# Minibinder mutations at the interface with a Burkholderiales FRG domain-containing protein

Target, an FRG domain-containing protein from Burkholderiales (possibly a single domain of it): MNLTTLTQREIGSPSDLITLSDMFEEMAVSGSSLLFRGQPSDYGNLQPTLARKVDGAPHGAVSILESQLLKSFRTHYANLPALPGDMPPAGHVHAASDVEVMSLMQHYEVPSRLLDWTQSIWVAAYFACASNSGKPGELWVMDETLLEVDPTGMPVEKIRDAVSKSVSSRPGDYHPSWGMPFLVVIEPIVNSRLQAQRGKLTASDYATYDHAQILWKLATKRTGGDHPGSSFGRYIFRPERKGDILRFLDTQKGVSARTLFPDIVGLGRFLGAEFEALRSQLL

Starting minibinder: SKREELKQFLRNLEDFFGDNVPDEGEFFLIKGVLKRKFDFTDEEFEALRQFILESESAGGALEFVEANR

A model of the two together, with the target as the first chain:
Amino acid sequence: MNLTTLTQREIGSPSDLITLSDMFEEMAVSGSSLLFRGQPSDYGNLQPTLARKVDGAPHGAVSILESQLLKSFRTHYANLPALPGDMPPAGHVHAASDVEVMSLMQHYEVPSRLLDWTQSIWVAAYFACASNSGKPGELWVMDETLLEVDPTGMPVEKIRDAVSKSVSSRPGDYHPSWGMPFLVVIEPIVNSRLQAQRGKLTASDYATYDHAQILWKLATKRTGGDHPGSSFGRYIFRPERKGDILRFLDTQKGVSARTLFPDIVGLGRFLGAEFEALRSQLL
Amino acid sequence: SKREELKQFLRNLEDFFGDNVPDEGEFFLIKGVLKRKFDFTDEEFEALRQFILESESAGGALEFVEANR
Repeated sequence: MNLTTLTQREIGSPSDLITLSDMFEEMAVSGSSLLFRGQPSDYGNLQPTLARKVDGAPHGAVSILESQLLKSFRTHYANLPALPGDMPPAGHVHAASDVEVMSLMQHYEVPSRLLDWTQSIWVAAYFACASNSGKPGELWVMDETLLEVDPTGMPVEKIRDAVSKSVSSRPGDYHPSWGMPFLVVIEPIVNSRLQAQRGKLTASDYATYDHAQILWKLATKRTGGDHPGSSFGRYIFRPERKGDILRFLDTQKGVSARTLFPDIVGLGRFLGAEFEALRSQLL
Repeated sequence: SKREELKQFLRNLEDFFGDNVPDEGEFFLIKGVLKRKFDFTDEEFEALRQFILESESAGGALEFVEANR
């Protein structure tokens, strides 16, 4: 797939982000369900963090690694001392599907094949701008309804269930008539307030596959090639504007490390950003 | 008022796109806003789209709409 035909419009100010928000808001009124993802560098793709960490390893080897991580997580989670009140109980995690456990693991920064999406363009903008200050950020947008259509004619809910239950054991083969793996939208474990803030997840049954490849092909098919960018797009934050965006998000939208991570970790991230701002201003 | 909101939206588009032309996906999104929020007809939107394409710029969109609506 040629990703150079994706929209690559720059977001040069908070005003630009507001304009984009206005453009997308009317899609929701027309029955669309938009999901946003922020990435802190201009990767130009939607490869999962796992794909970057395993650097081209074949799917079969990655899938074995994933199965061992899942087994390790379930085993050690069951043996943890008392958990904070917002953590799922061990029995829930033991019975959960592979994808549900992976979503919990990813919340605590274990690499996975999952990508997080939010229904808030402001939250996505935060993640695009909050780190890698010297590099561009990316804002990705997709219409979730793209994933309600099965490209091979199988019932979508059965595909979603199969991928969700045993994703780490799937063969990850390309479908001959479609030429790509499946991609599904899944819900995180609902017992965690922190996970509910993220909205939804995408998972491919091929562990390292770029989700953008599948989404772009679906958007192109939906529109007959006329306007796929209305259903799936990418926008770029200039590096020098990330600070202005973060300030706007905090002061005008109530989005910051404190509100997204309302614990000691979030306070640390907030004060780290304050250190950099104060150093630049005062020194 | 709706008139002032429309003016502000068109100024925001001019600022966002500058001397560039929206792509087809962006035009589709802009059409959605203009029709649903500001009651544009398909014909009014198409006239604006053709103006922007022929001008090779989003600049002047506000003046065009004010002159033709």

No experiment stands behind these structures or binding outcomes; all are computed predictions.

## The binder's loop and flanking helices

Round 1 introduces V21->P + D23->E into the loop between binder helices 1 and 2, and relative to the starting design the predicted association strengthens. Both positions keep their contacts: a backbone hydrogen bond from 21 to target R9, and a hydrogen bond from 23 to target T7. New hydrogen bonds join the binder's N20 backbone to target R9 and binder E26 to target Y235. Proline may stiffen the loop in a useful shape, although either mutation could be responsible. Both are carried forward.

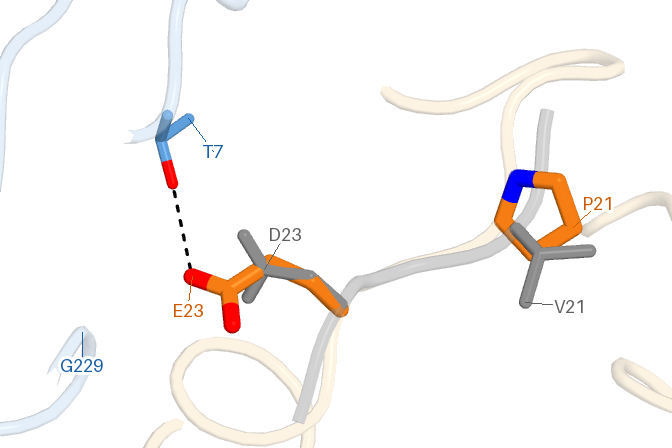
V21->P + D23->E near target T7 and G229, with old side chains gray, new ones orange and target residues blue. Dashes in these pictures mark polar contacts in a single prediction; only those that persist from model to model count as bonds in the text.

In round 2, L13->S + I30->Y greatly weakens predicted affinity and is discarded. Binder position 13, in helix 1, only grazes target T19 before and after. In helix 2, I30 rests against target M23, whereas tyrosine finds no stable partner. The binder shifts, losing its N12 contact with target T19, its F28 contact with target H227 and the hydrogen bond to target Y235. A small polar residue and a bulky ring may both disturb the packing of the helices.

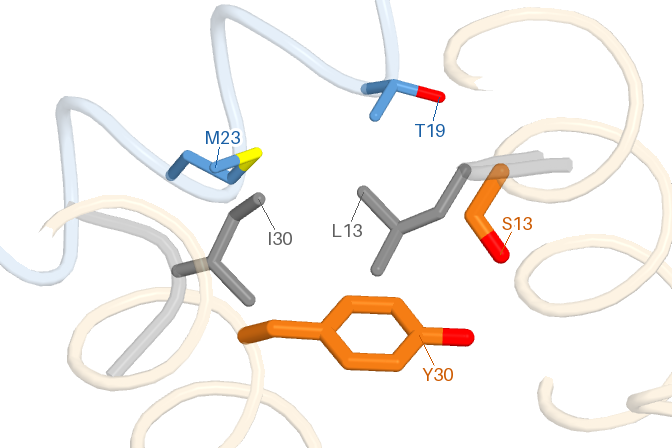
L13->S + I30->Y with target T19 and M23.

## Helix 2 and the target's methionines

Round 3 compares F28->L + L29->E with the best design so far, and its computed binding is judged far worse. Beforehand, binder F28 lies against target H227 and S230, and L29 against target M23, F24, M27 and S230. The variant cannot be placed reliably. Burying a carboxylate in that largely nonpolar patch is probably costly, though losing the ring at 28 may also matter.

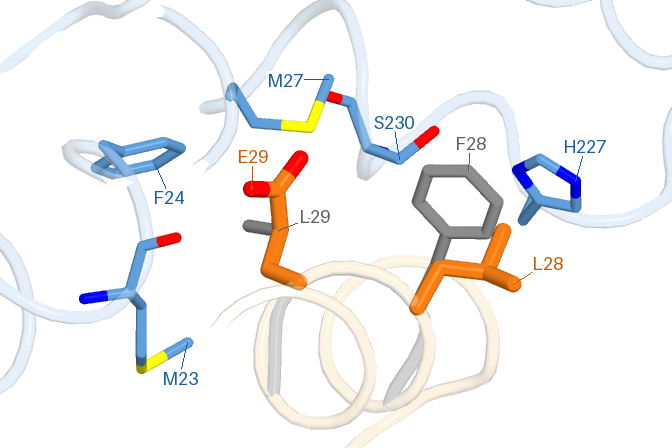
F28->L + L29->E overlaid on the earlier pose, with target M23, F24, M27, H227 and S230.

Round 4, F9->S + L29->F, amounts to a large predicted setback. In binder helix 1, serine gives up the packing of F9 against target D22. Phenylalanine at binder position 29 still reaches target M27 and S230 but no longer M23 or F24. Binder N12 also loses target T19, and binder E26 its hydrogen bond to target Y235. Shape may count at 29 as well as hydrophobicity.

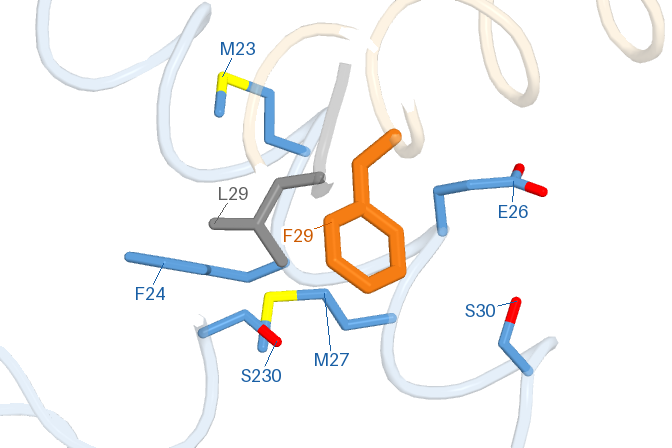
L29->F among target M23, F24, M27 and S230.

The L13->Q + E26->G variant of round 5 is expected to engage the target far less strongly than the best design so far. Binder L13 only brushes target T19, but binder E26 forms a salt bridge with target R9, lies against M23 and hydrogen-bonds to Y235. Glycine has no side chain to do this and tends to destabilize helices, which may explain why no dependable binding geometry emerges.

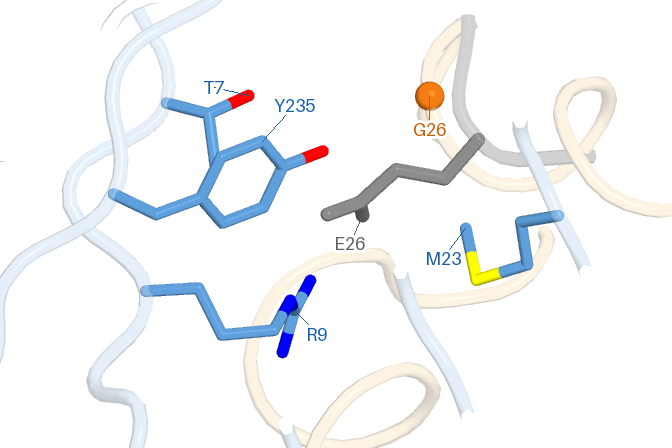
E26->G overlaid on the earlier pose, with target T7, R9, M23 and Y235.

In round 6, L29->F + I30->M sharply weakens the modelled association, so the round 1 design stands. Both original binder residues contact target M23, and the variant's placement is uncertain. Since both replacements are hydrophobic, nonpolar character alone appears insufficient here.

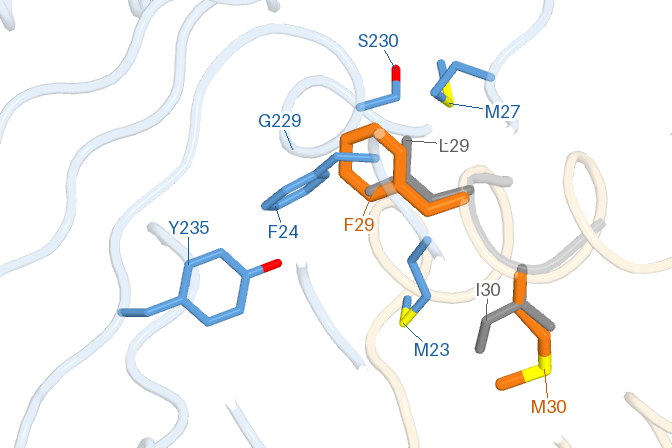
L29->F + I30->M beside target M23, F24, M27 and S230.

## The polar rim

Round 7 brings D15->E + E66->L, which improves predicted affinity. In binder helix 1, D15 has no persistent partner, while the longer glutamate just reaches target S15. Position 66, in binder helix 4, makes no lasting target contact in either form. Elsewhere, binder L29 gains target E26 and binder V33 loses target M23. These small changes do not clearly explain the gain, although glutamate generally suits helices better than aspartate. Both mutations are retained.

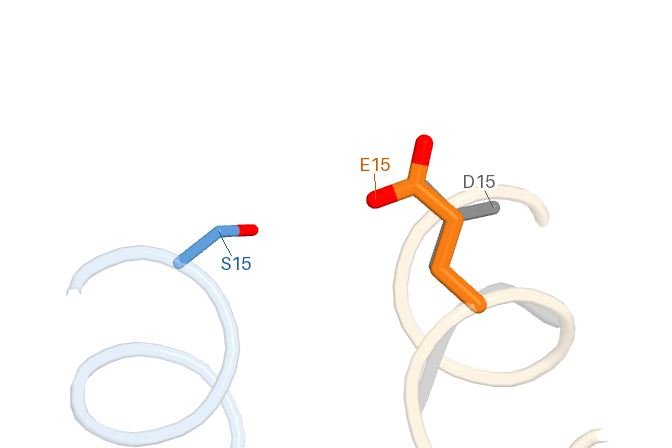
D15->E beside target S15.

Round 8 sets E24->F + K37->E against this design, and predicted binding is much worse. In binder helix 2, E24 skims target D226 and H227, and K37 skims target D22 and E25. The variant has no trustworthy pose. Glutamate at 37 could be repelled by those acidic neighbors, and phenylalanine may be ill suited to the polar surroundings of 24.

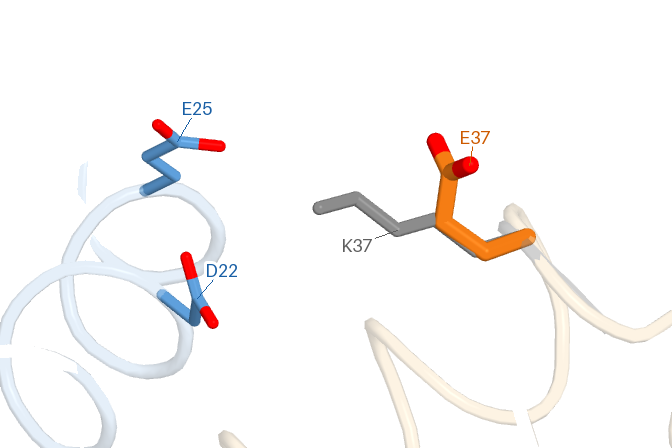
K37->E overlaid on the earlier pose, with target D22 and E25.

## The surface around target R9 and M23

For round 9, F17->L + L29->R, the prediction is a major setback. Binder F17, in helix 1, spans target R9 and M23; leucine keeps R9 and adds a backbone hydrogen bond to it, but loses M23. Arginine at binder 29 stays against target M23 and M27 while losing target E26 and S230. Contacts with target Y235 and H227 also disappear, and gains such as a salt bridge from binder K37 to target D22 do not compensate. Placing a charge against the methionines is a plausible penalty.

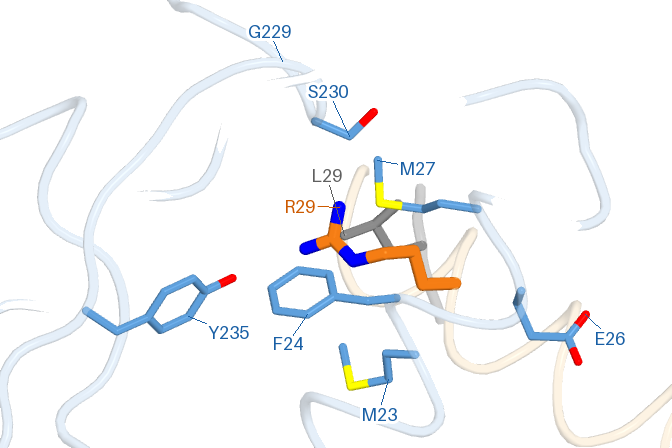
L29->R among target M23, F24, E26, M27 and S230.

The E26->Y + V33->I variant of round 10 is predicted to engage the target more strongly than the best design so far, still that of round 7. In binder helix 2, Y26 lies against target R9 and M23, giving up the glutamate's salt bridge to R9 and its contacts with Y235. Binder V33 contacts only target E26, whereas isoleucine, one carbon larger, also reaches target D22 and M23.

Binder E23 now supplies the salt bridge to target R9, binder F9 meets target D22, and binder E15 hydrogen-bonds to target S13. The backbone bonds from binder N20 and P21 to R9 are lost, as is binder F16's contact with target Y235. Fuller packing around M23, with the arginine's charge still paired, probably outweighs these losses. Both mutations are carried forward.

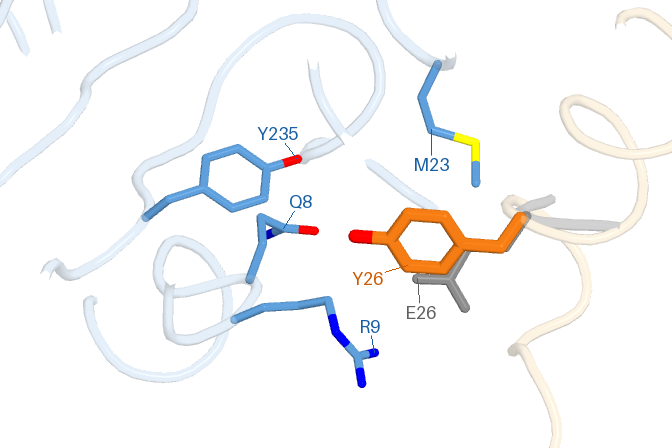
E26->Y, with the earlier binder overlaid on the new pose, near target Q8, R9, M23 and Y235.

In round 11, R3->E + I33->V greatly weakens the predicted association relative to that design. Binder position 3, in helix 1, has no stable target partner either way. Valine at 33 keeps target M23 and E26 but loses D22, and binder F17 and I30 both lose M23. New contacts, including a hydrogen bond from binder Y26 to target Y235, do not make up the difference. This supports a role for isoleucine, though the charge reversal at 3 may contribute.

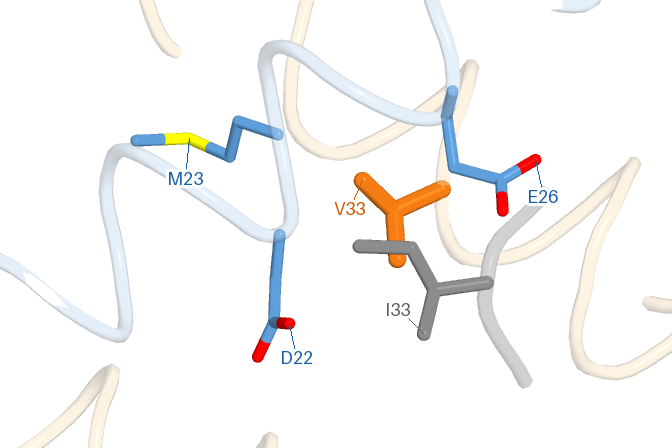
I33->V with target D22, M23 and E26.

Round 12 applies E15->W + F17->M, which severely reduces computed affinity. Binder E15 hydrogen-bonds to target S13 and S15, despite the nearby like charge of target D16, and binder F17 covers target R9 and M23. The variant's position is unresolved. Tryptophan probably cannot reproduce those bonds, and methionine lacks the flat face of the ring.

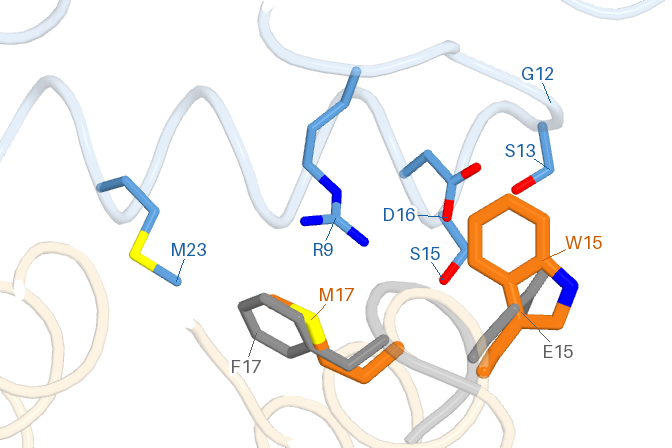
E15->W + F17->M overlaid on the earlier pose, with target R9, S13, S15, D16 and M23.

Round 13 tests F9->L + L29->M, and modelled binding is judged far poorer than that of the best design so far. Binder F9 ordinarily sits against target D22, and L29 against target M23, E26 and M27. Although both mutations are conservative, no reliable complex results. A smaller side chain at 9 and a more flexible one at 29 may loosen the fit.

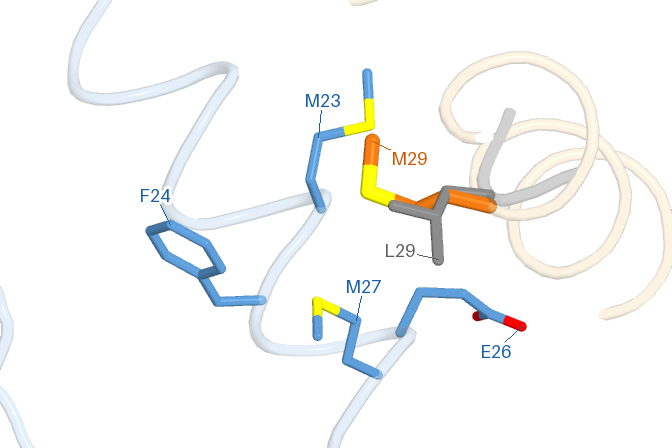
L29->M overlaid on the earlier pose, with target M23, F24, E26 and M27.

Round 14, F17->L + G32->P, is a large step backward in predicted binding. It removes the binder ring that meets target R9 and M23, and replaces a glycine that only grazes target E26. The new contacts are uncertain, but proline lacks a backbone amide hydrogen and probably distorts helix 2.

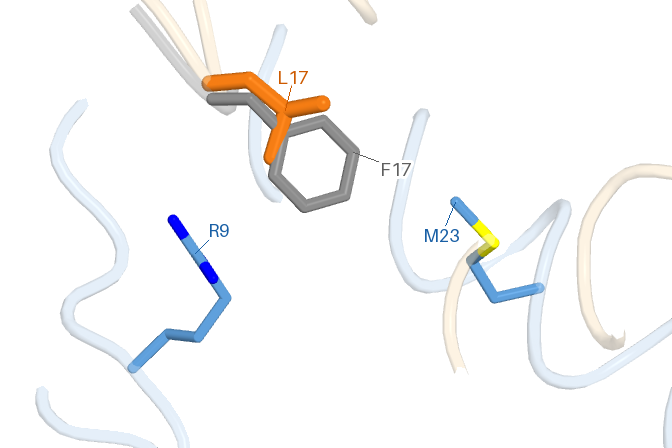
F17->L overlaid on the earlier pose, with target R9 and M23.

## The interface as a whole

The best design overall comes from round 10. It carries V21->P + D23->E + D15->E + E66->L + E26->Y + V33->I and is predicted to bind far better than the starting design.

Final sequence: SKREELKQFLRNLEEFFGDNPPEEGYFFLIKGILKRKFDFTDEEFEALRQFILESESAGGALEFVLANR

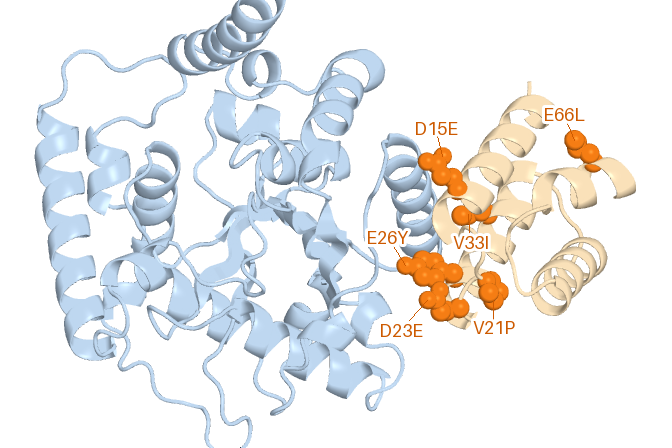
The final complex, with the target pale blue, the binder pale orange and side chains that differ from the start as orange spheres.

Because mutations come in pairs, preferences at single positions remain inferences. The predictions favor closely fitted nonpolar side chains around target M23: aromatic F17 and Y26 and aliphatic L29, I30 and I33 on the binder. Binder F16 extends this surface over target R9, D16, T19 and L20, and binder F9 covers target D22. Target R9 appears to suit aromatic packing combined with an acidic partner, binder E23. At the rim, binder N12 hydrogen-bonds to target S15, binder E15 to target S13 and S15, and binder R36 forms a salt bridge with target E26.

The predictions disfavor binder variants that put a charge or a different shape at 29, replace I30, remove the rings at 9 or 17, or shorten I33. They also argue against polar residues at 13, a bulky ring at 15, an acid at 37 facing target D22 and E25, and new glycine or proline within helix 2.